Biochemist: The target is the GvpL/GvpF family gas vesicle protein from Streptomyces, and the binder is a nanobody. Both chains are numbered sequentially from their first residue.
Target sequence: MTVYVYAITGAGHPCRLDGLSGVGADPSGVRTVTADALRAVVSDVREEPRPKRRDLTAHQEVQDRLMADGTALPLRFGYTAPDDDAVRAVLEDRGQEYLAILERLDGSAEFHLRVAQAERRPA
Starting nanobody: QVQLAESGGGLVQPGGSLRLSCSASGGTSSIFLEGWYRQAPGKQRELVASILLLFAELTNYADSVKGRFTISRDNVEKRVYLEMNNLKPEDTAVYYCNAVTFRREYWGQGTQVTVSS

Predicted structure:
């Protein structure tokens, strides 16, 4: 089992994940891994997903939900970790840096515009 | 495993410029954060600049270097640069390249920057 990572949020993000299936051929839903003031939004996957239409759509749906509800650091498709402890360790080791980035982005119209532009760019 | 190698350090006069380079090899596709740290004698290692690798690359700088230092990345060559301008004696330190994956973080060997008249 591998952990697929969609995004990093602050602990105050509502993280409403109901109805999201997530990536993978046998999707297991979308959940969080919390470390102090940060969360990673993740799914369990049997193997690293390839960038196929179904999984790219699932990835985007998760990120769209998160960005609609608050500030999140969206990751590119394909970031995985071996387990929850590995995810938690990164959040703990880099916690203040990620919090500072999230706070800077929280009020930034430029960030939301740049994210929208990147998502619409042709392959 | 990711391997990092720094270059570009040296001796420079106050007001001068240097460009540091960090090459990454190995399993580099899993890197989501890269940065430069520095450590002066008798001081703790401190963040200088970082670049978060999302579909829109985001940079962060220490207050003491804002406006003088610039971090950038060549995604094709997997190289990270730190352009340092208007250097001051207090910038003297060993500069380390850092890369972070969800498995672990990696450090280079360090390159010495000395700013002295």
């Amino acid at each position: 089992m591998t952990v697929y990572v969609y995004a990093i949020t602050g602990a105050g993000h509502p993280c409403r994940l109901d109805g999201l299936s997530g990536v993978g051929a046998d999707p297991s839903g979308v959940r969080t891994v919390t470390a102090d003031a940060l969360r990673a939004v993740v799914s369990d996957v049997r193997e690293e997903p390839r960038p196929k239409r179904r999984d790219l759509t699932a990835h985007q749906e998760v990120q769209d939900r998160l960005m609609a509800d608050g500030t999140a650091l969206p990751l590119r498709f394909g970031y995985t970790a071996p387990d929850d402890d590995a995810v938690r360790a990164v959040l703990e080791d880099r916690g203040q840096e990620y919090l500072a980035i999230l706070e800077r982005l929280d009020g930034s119209a430029e960030f939301h515009l740049r994210v929208a532009q990147a998502e619409r760019r042709p392959a | 495993q990711v391997q990092l190698a720094e270059s570009g350090g040296g001796l420079v006069q106050p007001g001068g410029s240097l460009r540091l380079s960090c090459s990454a090899s190995g399993g580099t596709s899993s890197i989501f954060l890269e940065g430069w740290y520095r450590q002066a004698p008798g001081k703790q290692r401190e963040l200088v600049a970082s670049i978060l690798l999302l579909f829109a690359e985001l940079t962060n700088y220490a207050d003491s270097v804002k406006g003088r230092f610039t971090i950038s990345r060549d995604n094709v060559e997997k190289r990270v640069y730190l352009e340092m301008n208007n250097l001051k004696p207090e910038d003297t330190a060993v500069y380390y390249c850092n890369a972070v994956t969800f498995r672990r973080e990696y450090w280079g060997q360090g390159t010495q920057v000395t700013v002295s008249s």

Structural biologist: Everything here, poses and outcomes alike, is computed by a structure prediction model, and no experiment has confirmed any of it.

Biochemist: The first mutant carries three substitutions in the binder: F32→L in CDR1, L53→Y in CDR2 and E105→N in CDR3. What do the old residues touch, and what happens?

Structural biologist: The model can't place the starting design with confidence, so the old contacts are unknown. The mutant ranks better and becomes the baseline. In its pose, L32 rests against target residues L75, Y79 and Y98, Y53 lightly touches R76 and Y79, and N105 hydrogen-bonds to D93 and R94. One plausible factor is that N105 removes a negative charge from beside the target's acidic D93, but the three changes can't be separated.

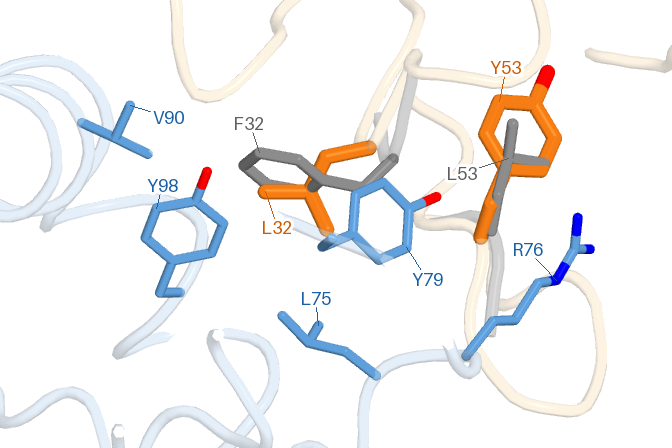
F32→L and L53→Y in close-up, old side chains gray and new ones orange, with target residues L75, R76, Y79, V90 and Y98 in blue. Dashes in these pictures mark polar contacts in a single prediction; some don't hold up in repeat predictions, and the text doesn't count them.

Biochemist: Next is a single substitution in CDR2, Y53→L.

Structural biologist: Y53 makes only light contact with the target's R76 and Y79. With leucine there, the mutant ranks far worse, so the baseline stays. No reliable pose remains to show new contacts. Leucine lacks tyrosine's aromatic ring and polar hydroxyl, which probably matters beside an arginine and a tyrosine, though such light contacts don't fully explain so large an effect.

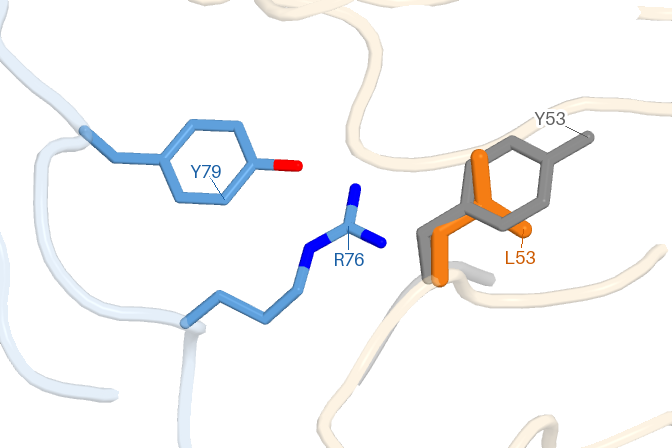
Y53→L beside target residues R76 and Y79.

Biochemist: What about Y53→V together with its neighbor, L54→F?

Structural biologist: Y53 has the same light contacts as before, while L54 sits against the target's L73, P74 and L75. Predicted binding is much weaker, and the baseline is unchanged. The model gives no dependable placement for either new side chain. Valine, like leucine, has no ring or hydroxyl to offer at 53, but the pair doesn't show how much L54→F contributes.

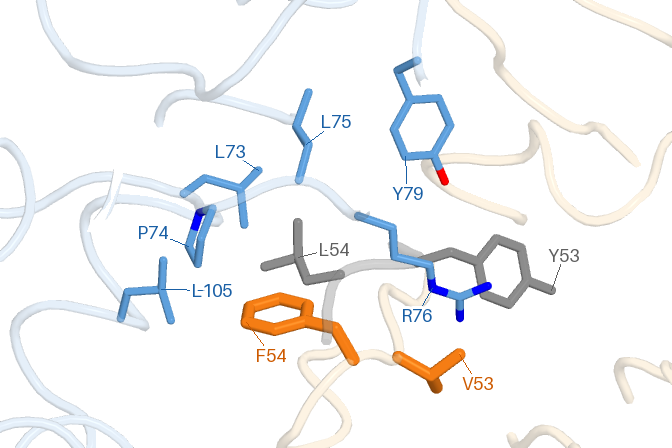
Y53→V and L54→F near target residues L73, P74, L75, R76, Y79 and L105.

Biochemist: In CDR1, L33→K is the only change in the next mutant.

Structural biologist: L33 lies against the target's Y98. The modelled interaction gets far weaker with lysine, and the baseline holds. The confident pose is lost, so lysine's contacts can't be read. The likely reason is that a charged side chain is a poor substitute for a nonpolar one against that aromatic ring.

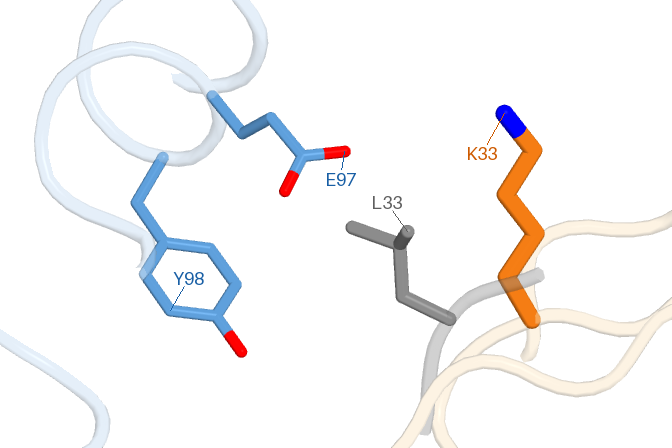
L33→K with target residues E97 and Y98.

Biochemist: The next mutant combines S29→A in CDR1 with F102→Y in CDR3.

Structural biologist: S29 just grazes the target's Y79. F102 is far more engaged, in a nonpolar pocket formed by V5, L75, Y79, A81, V87 and V90. This mutant ranks far worse and isn't carried forward. Its interface can't be modelled with confidence. Tyrosine would bring a polar hydroxyl to a largely nonpolar pocket, a possible cause, but S29→A changes at the same time.

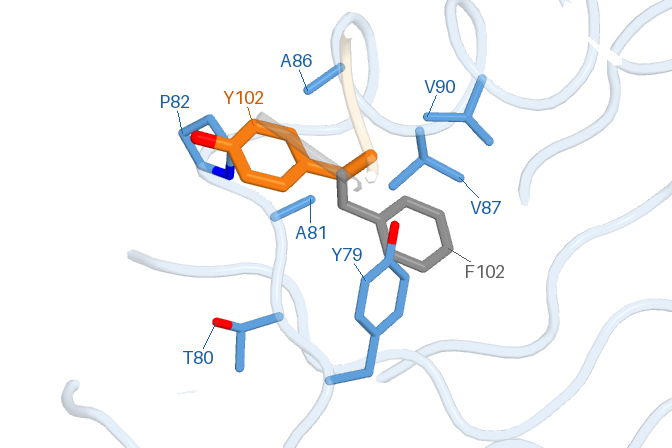
F102→Y near target residues Y79, T80, A81, P82, A86, V87 and V90.

Biochemist: Back to CDR2, with F55→I alone.

Structural biologist: F55 packs against the target's P74, F111, R114, V115 and A118. Changing it to isoleucine makes predicted binding far stronger, and this mutant is the new baseline. I55 keeps P74, V115 and A118, adds E119, and forms a backbone-to-backbone hydrogen bond with P74. Nearby, S50 now hydrogen-bonds to E97, and E57 forms a salt bridge with R76. The smaller, aliphatic side chain probably lets the loop sit better here.

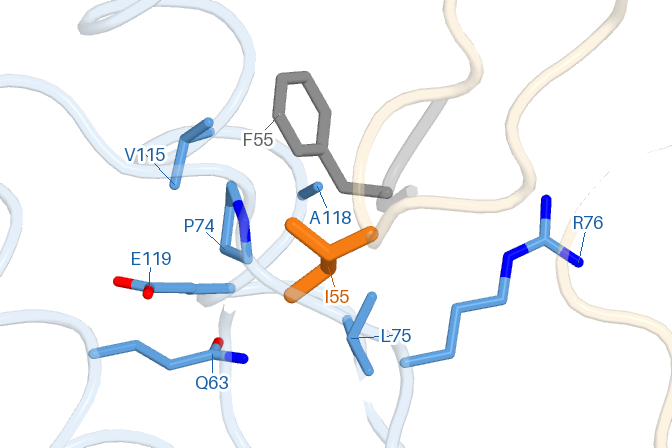
F55→I among target residues Q63, P74, L75, R76, V115, A118 and E119.

Biochemist: Then three aromatic residues go in together: L33→F, L54→W and I55→Y.

Structural biologist: In the baseline, L33 lightly touches the target's R94, E97 and Y98. L54 packs on L73, P74 and F111, with a backbone hydrogen bond to R76, and I55 has the contacts just described. The mutant ranks far worse, leaving the baseline in place. F33 packs on R94 and E97, W54 adds L105, and Y55 regains F111 but loses the backbone bond to P74. The S50 bond to E97 and the E57 salt bridge disappear too. Added bulk may be disturbing the fit, though no single substitution can be blamed.

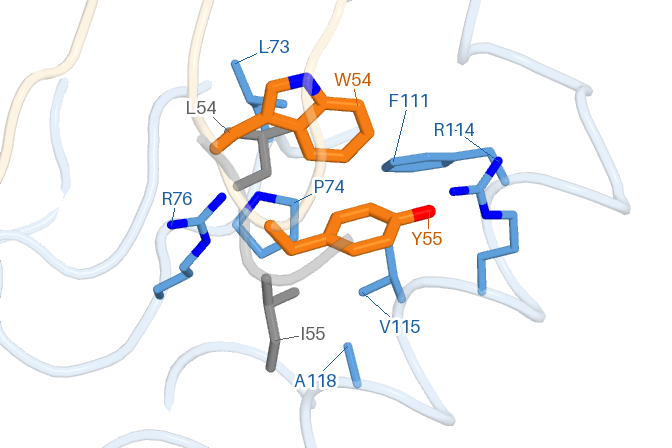
L54→W and I55→Y against target residues L73, P74, R76, F111, R114, V115 and A118.

Biochemist: How does Y53→R with F102→W compare?

Structural biologist: Y53 still only brushes the target's R76 and Y79, and F102 still fills its nonpolar pocket. The mutant ranks worse, by a moderate margin, and the baseline remains. R53 lies against R76, placing two positive charges close together, while W102 keeps all of phenylalanine's contacts and adds I8. Charge repulsion at 53 is the likelier problem, but the pair doesn't prove it.

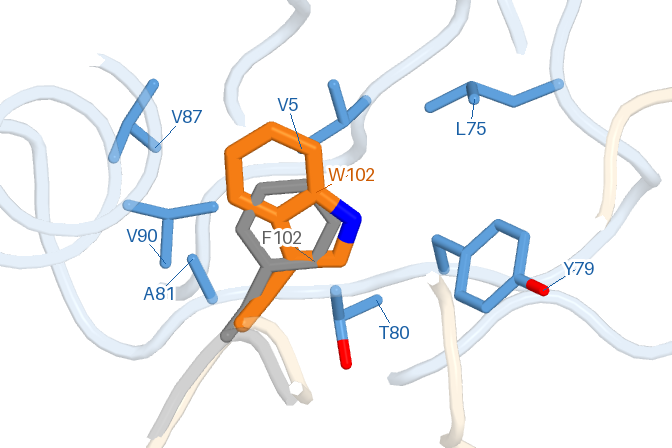
F102→W in the pocket of target residues V5, L75, Y79, T80, A81, V87 and V90.

Biochemist: The next three are L52→V and L58→Y in CDR2, plus F102→R in CDR3.

Structural biologist: L52 lightly touches the target's L73, Y98 and I101, L58 packs on L105, and F102 occupies its pocket. Predicted binding becomes much weaker, so nothing is carried forward. There is no trustworthy pose to compare. A positive charge in place of F102 would suit nonpolar surroundings badly, but the other two substitutions could also contribute.

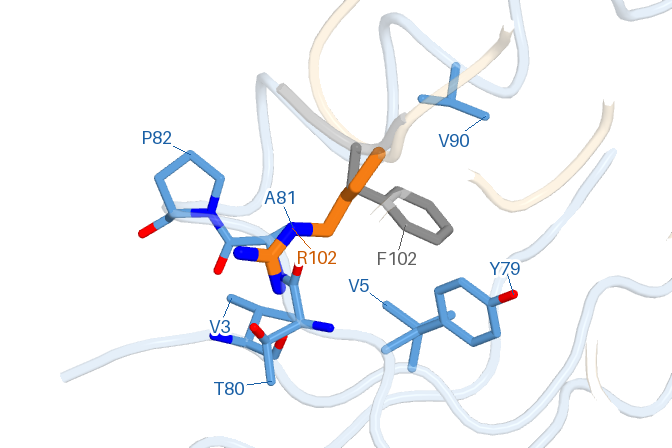
F102→R laid onto the earlier design's pose, with target residues V3, V5, Y79, T80, A81, P82 and V90.

Biochemist: And T101→W beside F102→Y, both in CDR3?

Structural biologist: T101 barely meets the target's V90, whereas F102 is held in the pocket. The modelled interaction is far weaker, and the baseline stands. The new side chains have no confident position. Tyrosine's hydroxyl again offers a possible explanation, and so does the bulk of tryptophan next door. The data can't choose between them.

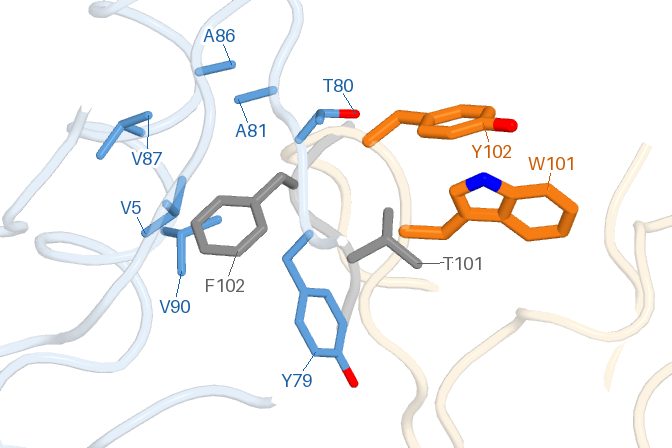
T101→W and F102→Y laid onto the earlier design's pose, with target residues V5, Y79, T80, A81, A86, V87 and V90.

Biochemist: Now S50→E in CDR2, on its own.

Structural biologist: S50 hydrogen-bonds to the target's E97. The glutamate mutant ranks far worse and is set aside. The model no longer finds a firm pose. Here the chemistry is fairly clear: a second negative charge would face E97, so repulsion probably replaces a hydrogen bond.

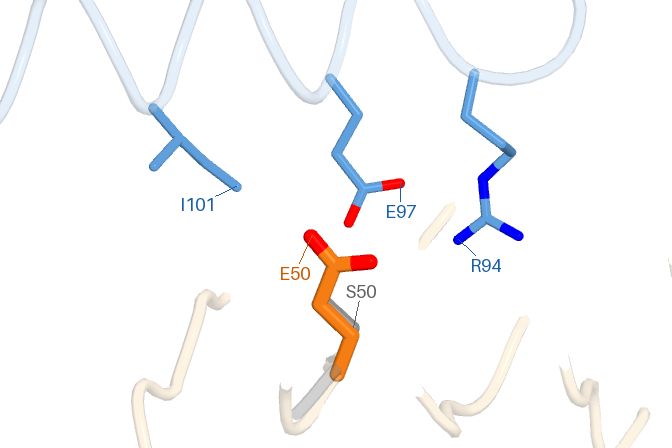
S50→E laid onto the earlier design's pose, with target residues R94, E97 and I101.

Biochemist: What does the pair L54→F and N98→Y do?

Structural biologist: L54 packs on the target's L73, P74 and F111 and has its backbone hydrogen bond to R76. In CDR3, N98 hydrogen-bonds to R94. The pair makes predicted binding much weaker, and the baseline is kept. No new contacts can be assigned. Larger aromatic side chains may fit poorly at these places, but the two effects remain tangled.

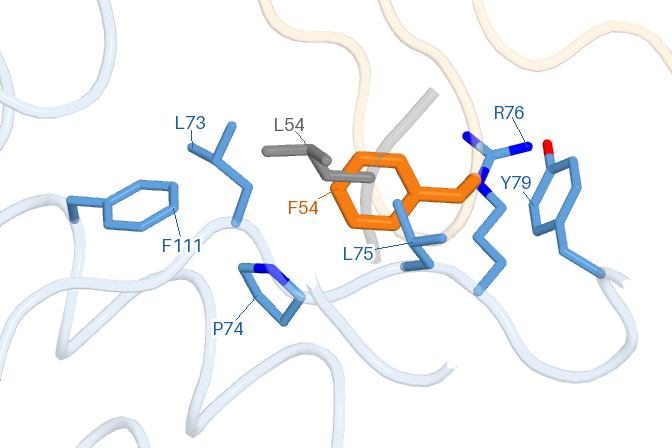
L54→F laid onto the earlier design's pose, with target residues L73, P74, L75, R76, Y79 and F111.

Biochemist: E57→L and F102→L come next.

Structural biologist: E57 forms a salt bridge with the target's R76 and a backbone hydrogen bond to R114, and F102 sits in its pocket. This mutant falls far below the baseline, which doesn't change. Its pose is too uncertain to interpret. Leucine can't form a salt bridge at 57 and has no aromatic ring at 102, so either loss could matter.

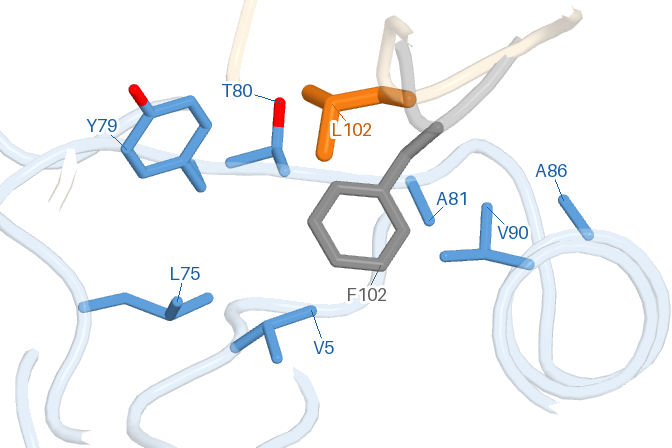
F102→L laid onto the earlier design's pose, with target residues V5, L75, Y79, T80, A81, A86 and V90.

Biochemist: F102→L also appears with Y53→Q and I55→S.

Structural biologist: The old residues are Y53, lightly against the target's R76 and Y79; I55, packed on P74, V115, A118 and E119 and backbone-bonded to P74; and F102 in its pocket. The mutant ranks far worse, and the baseline is retained. Confidence in the pose is gone. Small, polar serine would cover less nonpolar surface than I55, a likely cost, but all three positions change together.

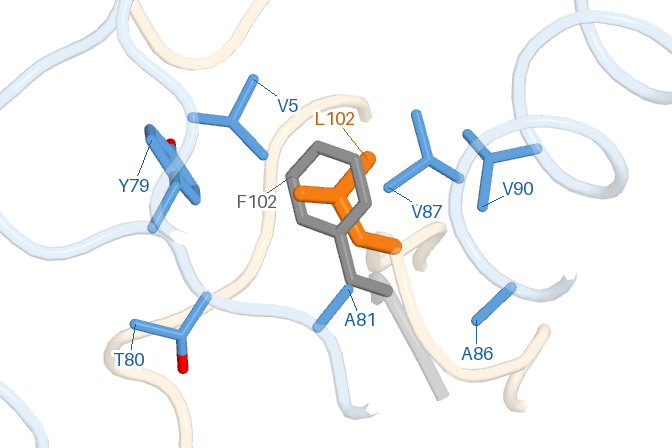
F102→L near target residues V5, Y79, T80, A81, A86, V87 and V90.

Biochemist: Another triple mutant has I55→F, A56→S and F102→V.

Structural biologist: I55 and F102 have the contacts already given, and A56 packs on the target's R114. Predicted binding is far weaker, so the baseline carries on. The contacts of the new residues are unresolved. Phenylalanine at 55 ranked far below isoleucine when that swap was made alone, so its return probably hurts, but the shares of A56→S and F102→V are unknown.

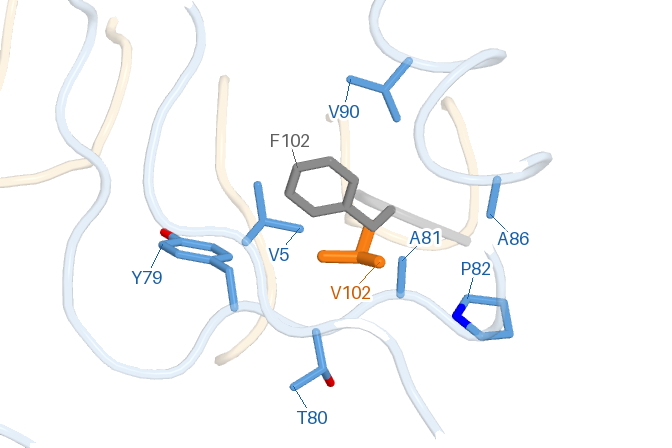
F102→V laid onto the earlier design's pose, with target residues V5, Y79, T80, A81, P82, A86 and V90.

Biochemist: Two neighbors at the end of CDR2 change next, L58→V and T59→V.

Structural biologist: L58 packs on the target's L105, and T59 makes a backbone hydrogen bond to R104. The mutant ranks better and becomes the new baseline. V58 now packs on I101, and V59 keeps the backbone bond to R104. That bond doesn't depend on the threonine side chain, which may be why valine is accepted at 59. The gain belongs to the pair.

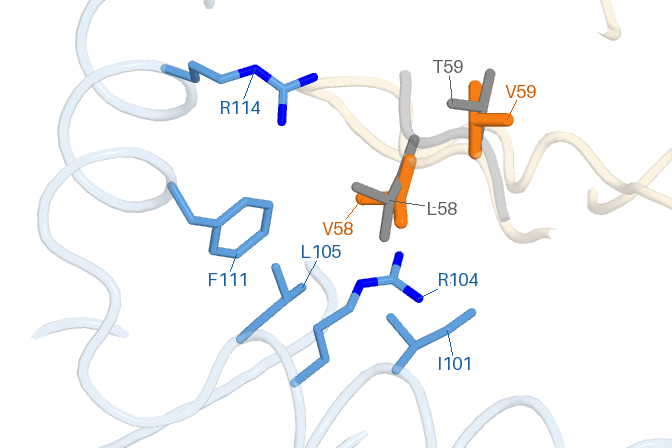
L58→V and T59→V near target residues I101, R104, L105, F111 and R114.

Biochemist: F102→M is a lone substitution. What does it show?

Structural biologist: F102 still packs on the target's V5, L75, Y79, A81, V87 and V90. With methionine, the modelled interaction gets far weaker, and the baseline stays. No confident interface is left. Methionine is also nonpolar but has no ring, so the pocket seems to favor an aromatic side chain, not just a greasy one.

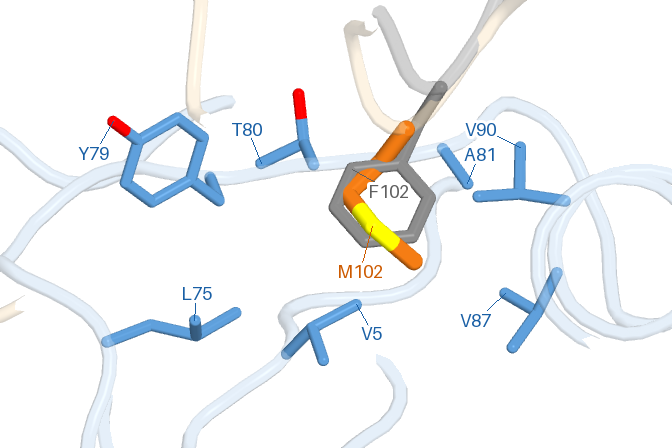
F102→M with target residues V5, L75, Y79, T80, A81, V87 and V90.

Biochemist: Next door in CDR3, R103→G.

Structural biologist: R103 packs on the target's P82. Removing its side chain leaves the ranking about level, so the baseline isn't replaced. G103 has no lasting contact with the target, while L32 picks up Y79 and L33 picks up E97. The arginine's contact probably contributes little.

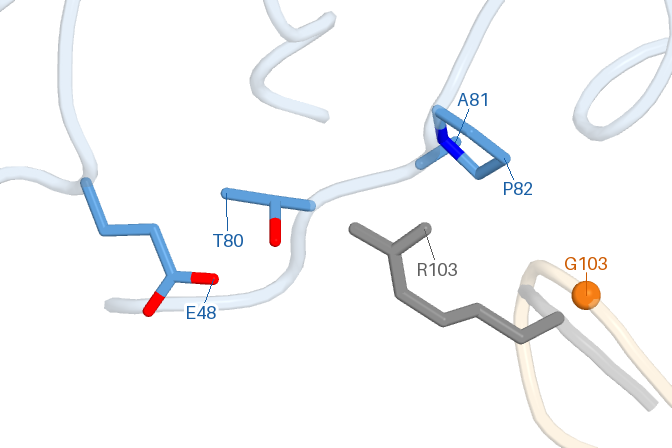
R103→G near target residues E48, T80, A81 and P82.

Biochemist: Last, L33→R in CDR1.

Structural biologist: L33 packs on the target's Y98. The arginine mutant ranks far worse, and the baseline remains. R33 does form a salt bridge with E97, but binder residue Y37 loses its contacts with R94 and E97, and L47 loses its packing on E97. The new charge pair apparently doesn't repay those losses.

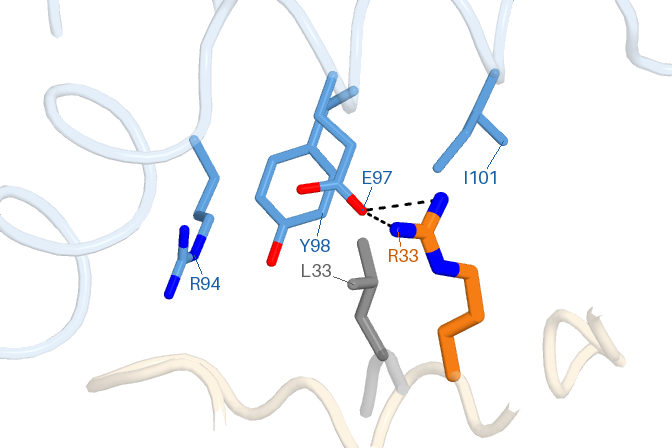
L33→R with target residues R94, E97, Y98 and I101.

Biochemist: So which design is the overall best?

Structural biologist: It is the L58→V, T59→V mutant, which also carries F32→L, L53→Y, F55→I and E105→N. It ranks far better than the start, with a confident predicted interface.
Final nanobody: QVQLAESGGGLVQPGGSLRLSCSASGGTSSILLEGWYRQAPGKQRELVASILYLIAEVVNYADSVKGRFTISRDNVEKRVYLEMNNLKPEDTAVYYCNAVTFRRNYWGQGTQVTVSS

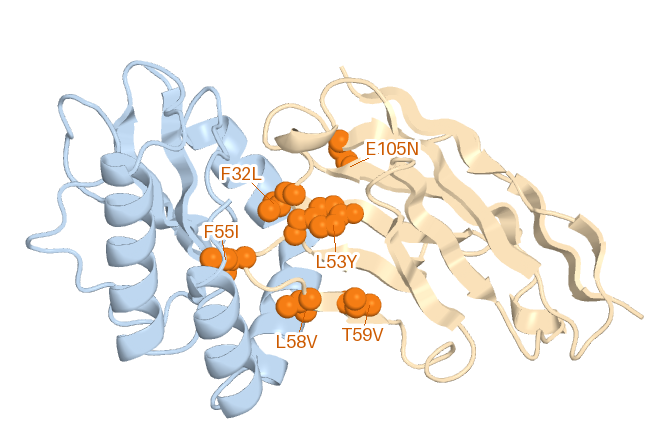
The whole final complex, target in pale blue and binder in pale orange, with the side chains that differ from the start as orange spheres.

Biochemist: What does this target want from a binder?

Structural biologist: The predictions favor phenylalanine at 102, in the pocket of V5, L75, Y79, A81, V87 and V90. Methionine alone costs a great deal there. Tyrosine, arginine, leucine and valine appear only in mutants that rank far worse, always with other changes. Tryptophan keeps the contacts, and its mutant drops less, so its own effect is open.

At 55, they favor isoleucine against P74, V115 and A118, and clearly prefer it to phenylalanine. At 33, keep leucine beside Y98 and avoid lysine or arginine, even with E97 nearby. At 53, keep tyrosine over leucine. Arginine there is doubtful beside R76.

Around the target's charged residues, small polar groups do well: S50 by E97, N98 by R94, and N105 by D93 and R94. Avoid glutamate at 50. The support for N98 and N105 is weaker, since each was changed only alongside other residues.

Leucine at 54 looks worth keeping, because every mutant with an aromatic there ranks far worse, though none tests it alone. Valines at 58 and 59 are favored as a pair. Position 103 looks free to vary, at least to glycine.